# Substitutions in a helical minibinder against DNA recombination-mediator protein A

The target was DNA recombination-mediator protein A from Micromonosporaceae, possibly a single domain of it, and the binder was a 75-residue minibinder. Nothing here was measured: every structure and every statement about binding came from prediction.

Target sequence: MSKRVVRVGVTGHVRLTRGSARPIYRALVDVLRAQQQHGVLHGVTCLADGADKLFARAVRDLAGTFDVVLPEPPGGARDIRRLLRRARWVLRMPAHPRPEARYAAASAEMLRQCDLLIAVWDGNPDGIHGGTAHTVARAREMGVPVRVIWPPKAKRRGHQVGGGSASHSILVPAVAASTSG

Starting design: MAEDFKPDGADSDEARFLIYATHLMEQAADLEEAVRELRAAKSREDREDIIEEIEMYFSGFFRRIREIRKIAERR

Predicted complex (target, then binder):
Amino acid sequence: MSKRVVRVGVTGHVRLTRGSARPIYRALVDVLRAQQQHGVLHGVTCLADGADKLFARAVRDLAGTFDVVLPEPPGGARDIRRLLRRARWVLRMPAHPRPEARYAAASAEMLRQCDLLIAVWDGNPDGIHGGTAHTVARAREMGVPVRVIWPPKAKRRGHQVGGGSASHSILVPAVAASTSG
Amino acid sequence: MAEDFKPDGADSDEARFLIYATHLMEQAADLEEAVRELRAAKSREDREDIIEEIEMYFSGFFRRIREIRKIAERR
């Protein structure tokens, strides 16, 4: 009897404070465990620093598998290389002279592979092409449900924005306006 | 490339045990590498980054050990 595979993607901020790691990791585990009730957990990530790294760890800690969509060759960070060795499959995106286009293409490919997107996101709609806000907007256009995570102790490095997302209430798909005016 | 685990058609305790034990072995190898890097690290920032990584491994170890214990208790 085959088990259903639940495919979960991730997007999220790269520059997170050290104090953010554990609260975000715990929130990721909680969401991913809920998905495991529906089938075998499979993650898809572009394996950026910050949120993506925590996601890959959480998937592995829950005995799931994950694939990586690499927008560019991995850098020298050894923890990223260790996580990459644990990926089931690695898709390398074609070279592109503009970094934002590489990240946007990788994110779009990830979204085609997932049933749900987790966004580790402070809710700020501003951002670069291929970043967190852009990926959330793209997921909504594609009809991919989005689960936003931003626990109370989470902070971006160099940013101190009060939690716009209600981390004290149940996270809901972020189907409300993704456009900025 | 990570080792691909496909339990054959079942959630057998034996298959789950092997998956969890393999993941534990892989994480122990990663921990050893990280400790070597910590010992060789020259800057405070590098040390702090490596310590954070090491701390995260223990969460995974505890989770896997708890799952293995559940399997052992079913026998």

The starting design laid two helices across an arginine-rich, mostly helical surface. On helix 1, binder E26, D30, E33 and E37 formed salt bridges along target R60, R86, R85, R82 and R78, while Y20, H23 and Q27 met the stretch from target R60 to A63. On helix 2, binder E48, D49, E53 and E55 paired with target R18, R82 and R22. Binder M56 rested on target Y25, and binder R63 and R64 lay near target D61.

## 1. E37->F

The E37->F mutant scored below the starting design. On helix 1, the glutamate had formed salt bridges with target R78 and R82. The mutant could not be placed reliably on the target, plausibly because an uncharged ring cannot replace that pairing.

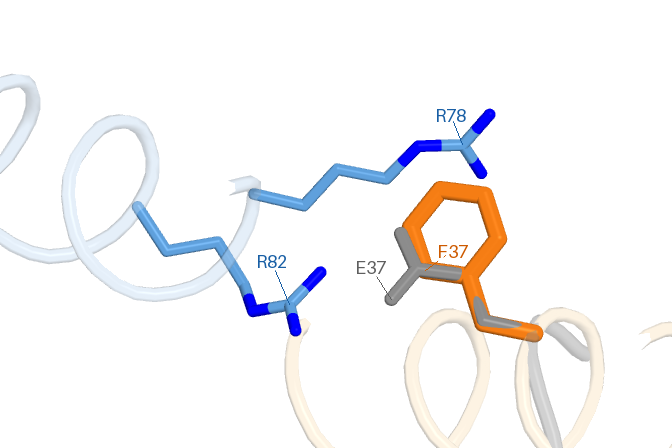
E37->F overlaid on the earlier pose near target R78 and R82, with the old side chain gray, the new one orange and target residues blue. The close-ups each come from a single predicted structure, whose polar contacts are dashed; the text goes by what most predictions agree on, which may be fewer bonds.

## 2. E37->Y, E53->G

Together, E37->Y and E53->G were predicted to bind worse than the starting design. They removed carboxylates that had reached target R82 from opposite helices, and the binding mode became uncertain. Glycine may also have loosened helix 2, but the substitutions could not be judged separately.

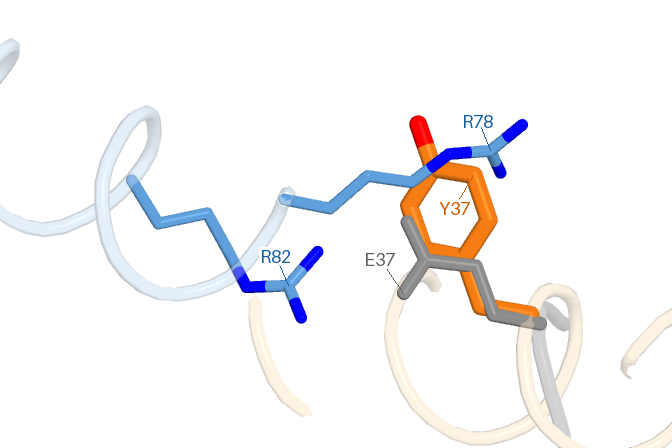
E37->Y overlaid on the earlier pose beside target R78 and R82.

## 3. D30->E, R63->L

Combining D30->E with R63->L gave a predicted gain, and both were carried forward. The longer acid at 30 kept its salt bridge to target R86 and traded R85 for R60. On helix 2, leucine retained the arginine's contacts with target V29, D61 and L62 without putting a positive charge near target R33. Binder E53 also gained a salt bridge to target R57. Better reach, less repulsion or both could explain the result.

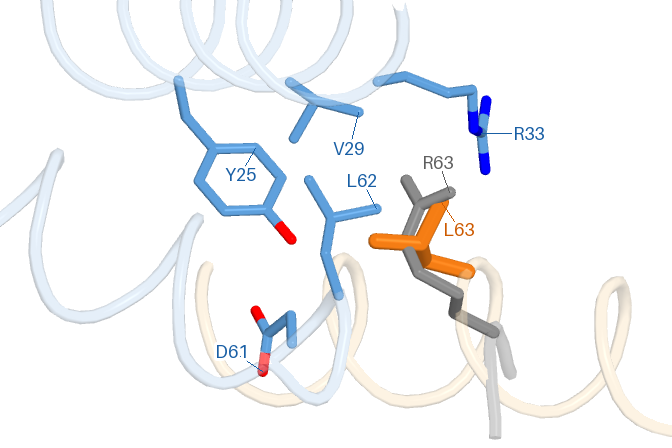
R63->L among target Y25, V29, R33, D61 and L62.

## 4. E26->G, R64->A

The mutant with E26->G and R64->A scored far below the best design so far. Binder E26 had bridged target R60 and R86, and binder R64 had hydrogen-bonded to the backbone of target R60 and leaned against D61. No dependable complex emerged. Either set of lost contacts could have mattered, as could a glycine in the middle of helix 1.

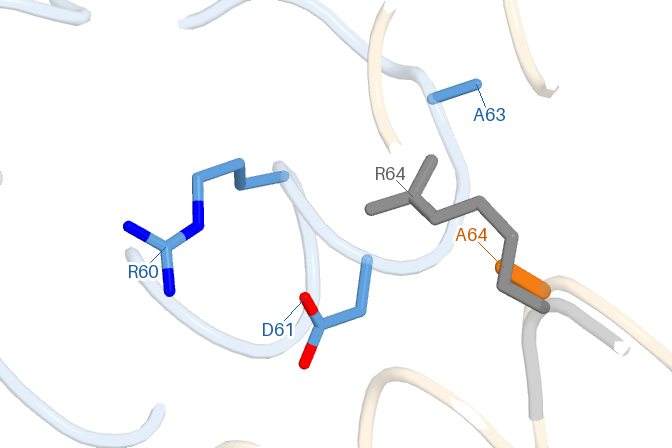
R64->A near target R60, D61 and A63.

## 5. E45->Q, Y57->L

E45->Q with Y57->L was predicted to be deleterious. Binder E45 had made a backbone hydrogen bond with target R18, and binder Y57 had only grazed target R57 and R82. The mutant's placement was uncertain, and such light contacts did not readily explain the loss.

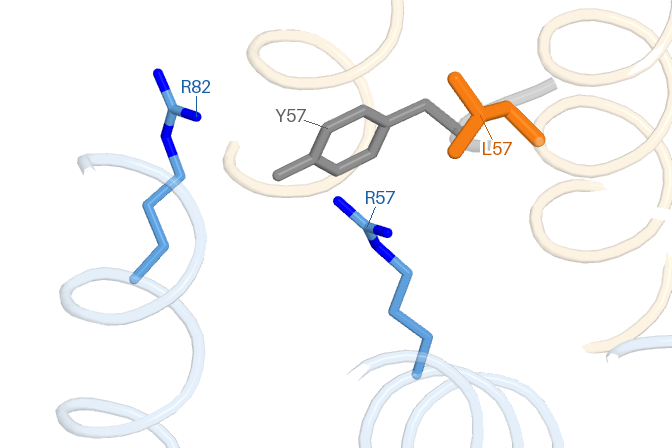
Binder Y57->L beside target R57 and R82.

## 6. A29->E

A29->E was predicted to be neutral and was not kept. The alanine on helix 1 had made no consistent contact, whereas glutamate formed a salt bridge with target R86. Binder E26 and E30 already paired with that arginine, so another acid may have had little to add.

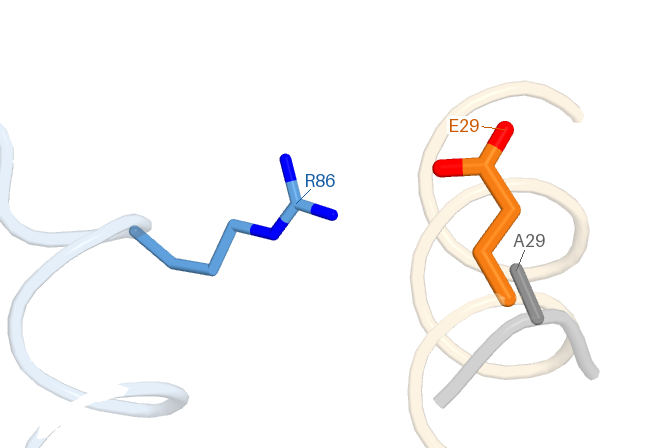
A29->E next to target R86.

## 7. D49->N

The D49->N mutant scored about level with the best design so far, which stayed in place. On helix 2, a salt bridge to target R18 became a hydrogen bond, and elsewhere binder E26 lost its pairing with target R60. A neutral polar group seemed sufficient at 49, perhaps because binder E48 still offered R18 a charge.

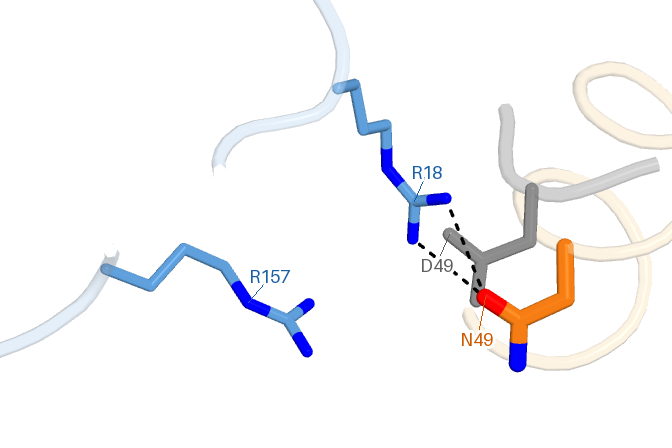
D49->N with target R18 and R157.

## 8. E30->L, D49->Y

Introducing E30->L and D49->Y brought a large predicted loss. The salt bridges from binder E30 to target R60 and R86, and from binder D49 to target R18, were no longer possible, and the model found no convincing arrangement. Since the charge at 49 had proved dispensable, the likelier causes were the missing acid at 30 or the bulk of tyrosine.

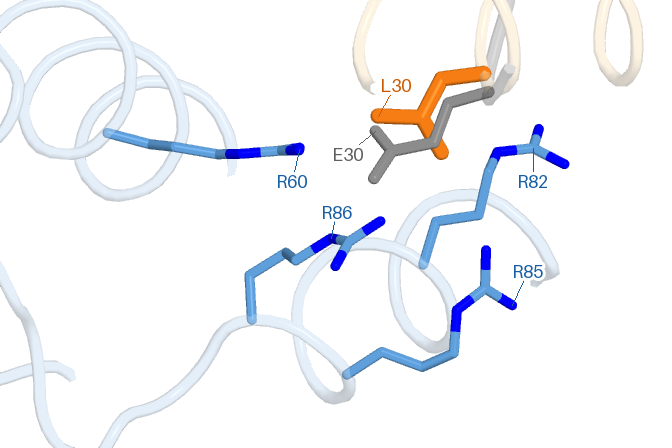
E30->L overlaid on the earlier pose among target R60, R82, R85 and R86.

## 9. E53->D, Y57->I

With E53->D and Y57->I, the binder was predicted to bind far worse and had no well-defined position. Binder E53 had spanned target R57 and R82, while binder Y57 had brushed the same pair. Aspartate keeps the charge but may have been too short. Both new residues also favor helices less than glutamate does, so helix 2 itself may have suffered.

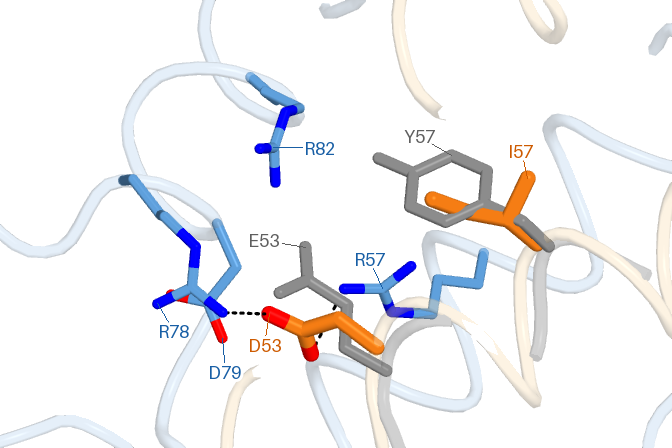
Binder E53->D and Y57->I near target R57, R78, D79 and R82.

## 10. M56->L

M56->L scored above the best design so far and was carried forward. Methionine on helix 2 had lain against target Y25 and R57. Leucine kept those contacts and added target L54, while binder Q27 settled against target R60. The branched, less flexible side chain probably fitted this hydrophobic patch more snugly.

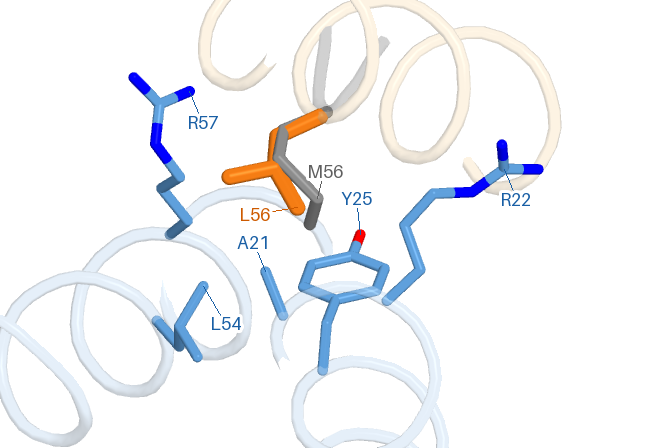
M56->L among target A21, R22, Y25, L54 and R57.

## 11. Q27->Y, A34->V, E48->L

The combination of Q27->Y, A34->V and E48->L was predicted to be beneficial, and all were kept. Tyrosine lay against target R60 and preserved the hydrogen bond to target D61, though not the one to R60. Valine pressed against target R82, which alanine had scarcely reached. Leucine gave up the salt bridge to target R18 but stayed in contact with it.

Arginine offers a flat guanidinium group and an aliphatic stem for nonpolar contact, so covering these surfaces may have helped. No single substitution could be credited.

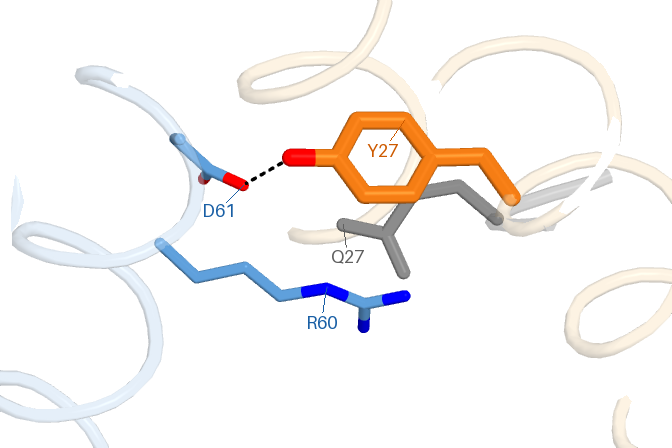
Q27->Y beside target R60 and D61.

## 12. V34->Y, E53->H

V34->Y paired with E53->H scored far below the best design so far. Tyrosine still touched target R82 and added a hydrogen bond to target R57, but histidine lost the glutamate's salt bridges to those residues. On helix 1, binder E26 let go of target R60, and binder E30 switched from target R86 to R57. The missing charge, the larger ring or both appeared to have disturbed the network.

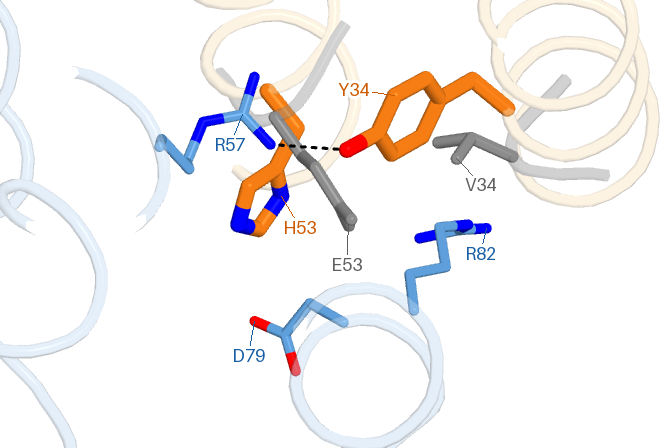
E53->H and V34->Y near target R57, D79 and R82.

## 13. E45->G

E45->G left predicted binding essentially unchanged and was not adopted. In this background, the glutamate had made only glancing contact with target R18, and glycine formed a backbone hydrogen bond to it. The side chain at this end of helix 2 apparently contributed little.

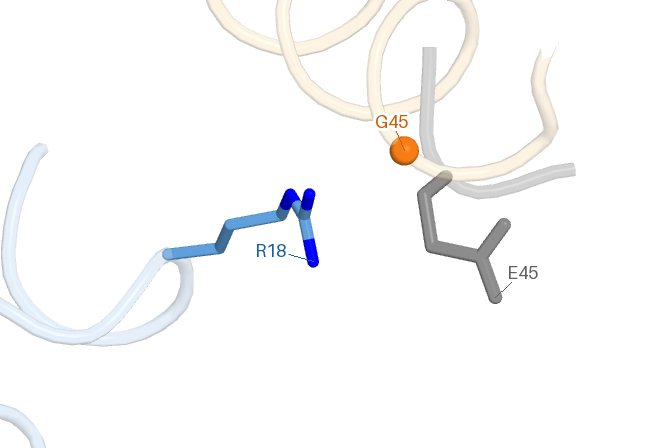
E45->G beside target R18.

## 14. V34->A, E52->Q, L56->R

The mutant carrying V34->A, E52->Q and L56->R was predicted to bind far worse, and its docking was unresolved. Binder V34 had contacted target R82, E52 had lain along target R18 and A21, and L56 had covered target Y25, L54 and R57. An arginine in that hydrophobic patch, beside another positive charge, was the most plausible cause, although it was not tested alone.

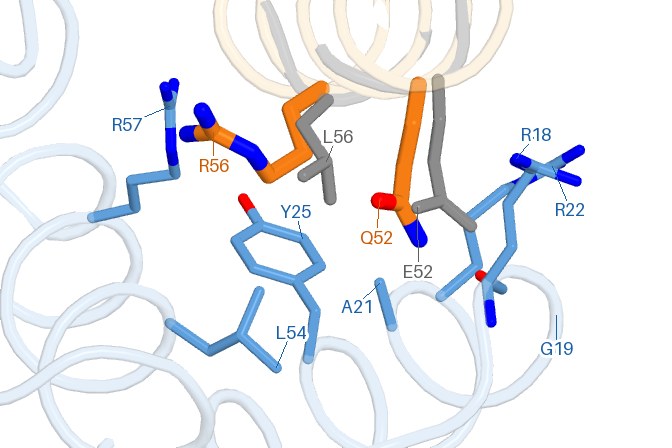
L56->R and E52->Q overlaid on the earlier pose near target R18, A21, R22, Y25, L54 and R57.

## 15. S12->E, R64->S

S12->E and R64->S together produced a predicted gain and were carried forward. Neither residue at 12 engaged the target, and serine gave up the arginine's hydrogen bonding to target R60 and D61. Meanwhile binder I19 reached target A63, and binder H23 met target D61 and the backbone of R60.

Removing the arginine may have let helix 1 settle closer, and both substitutions made the binder more negative against a positive surface. The tolerance for a small residue at 64 also pointed toward E26->G as the problem in mutant 4.

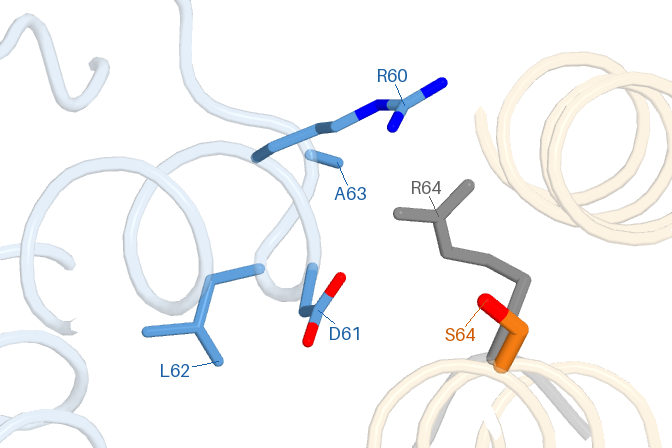
R64->S near target R60, D61, L62 and A63.

## 16. H23->V, E45->G, E52->Q

H23->V, E45->G and E52->Q jointly scored below the best design so far. Valine only skimmed target R60, losing the histidine's hydrogen bond and its contacts with target D61 and A63. Glycine kept the backbone hydrogen bond to target R18 but dropped a salt bridge that binder E45 made in this background. Glutamine preserved the contacts with target R18 and A21. Position 23 changed most, though reduced negative charge could have contributed.

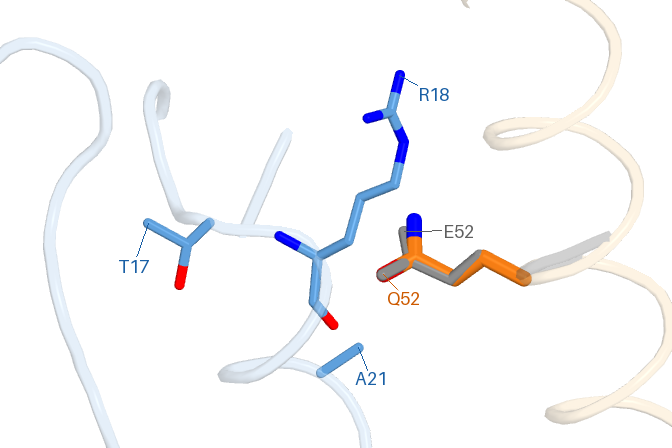
E52->Q beside target T17, R18 and A21.

## 17. E53->K

On its own, E53->K was predicted to be deleterious. Glutamate had paired with target R57 and R82 despite lying close to target D79. Lysine engaged none of them consistently, and binder E30 and E33 lost salt bridges to target R86 and R85, respectively. The arginines seemed to govern the charge preference here more than the nearby aspartate did.

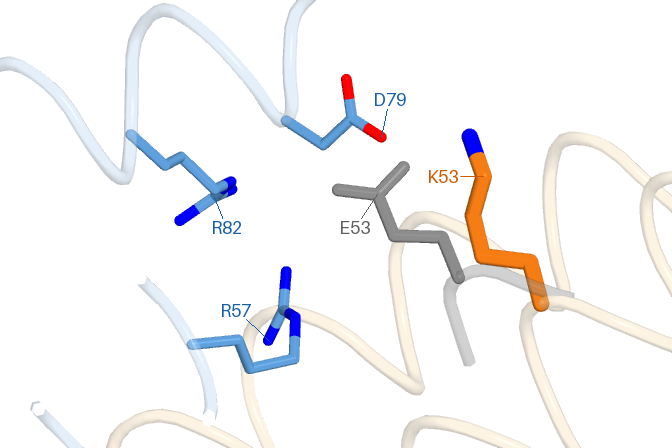
E53->K among target R57, D79 and R82.

## 18. E37->T, E53->G

For E37->T with E53->G, the result was a large predicted loss. Neither new residue held on to the target, so the salt bridges from these positions to target R57, R78 and R82 disappeared. Binder V34 also came away from target R82, and binder H23 from target D61. As in mutant 2, removing these acids together probably left the region around target R82 poorly anchored.

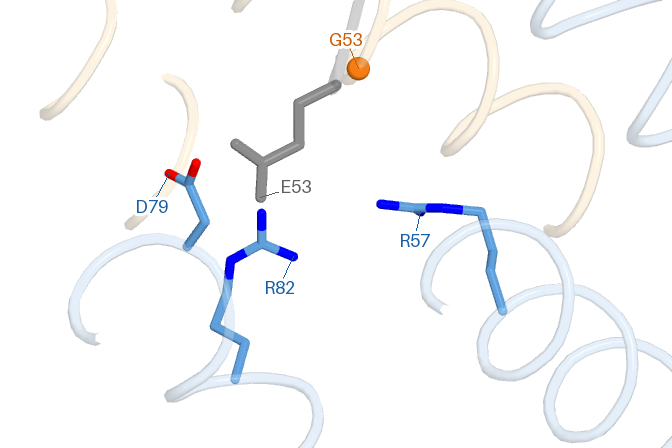
E53->G near target R57, D79 and R82.

## The resulting design

Mutant 15 was the best overall. It scored far above the starting design, with a confidently predicted interface, and carried S12->E, Q27->Y, D30->E, A34->V, E48->L, M56->L, R63->L and R64->S.

Final design: MAEDFKPDGADEDEARFLIYATHLMEYAAELEEVVRELRAAKSREDRLDIIEEIELYFSGFFLSIREIRKIAERR

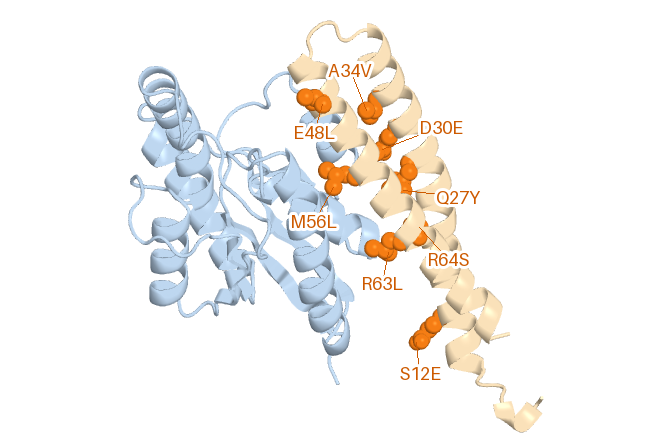
The final complex, with the target pale blue, the binder pale orange and side chains that differ from the start as orange spheres.

## What the target wants from a binder

The predictions favored glutamates facing the target's arginines. Binder E37 paired with target R78 and R82, and E53 with target R57 and R82, and each had support from a single substitution. Binder E26 and E30, facing target R60 and R86, were changed only in combinations, while E33, facing target R82 and R85, was never varied.

Among these charges, the predictions favored well-fitted nonpolar contacts, most clearly binder L56 against target Y25, L54 and R57. Binder L63 against target V29 and L62, Y27 against R60, V34 against R82 and L48 against R18 all arrived in beneficial combinations. Histidine at binder 23 and a small residue at 64 appeared to suit the stretch from target R60 to A63. Binder positions 29, 45 and 49 tolerated the single substitutions tried.

The models argued against an aromatic ring at binder 37 and a positive charge at 53. With less certainty, they also disfavored a shorter acid at 53, arginine at 56, and glycine or leucine in place of the central glutamates. Adding an acid beside an arginine that already had partners brought no predicted benefit.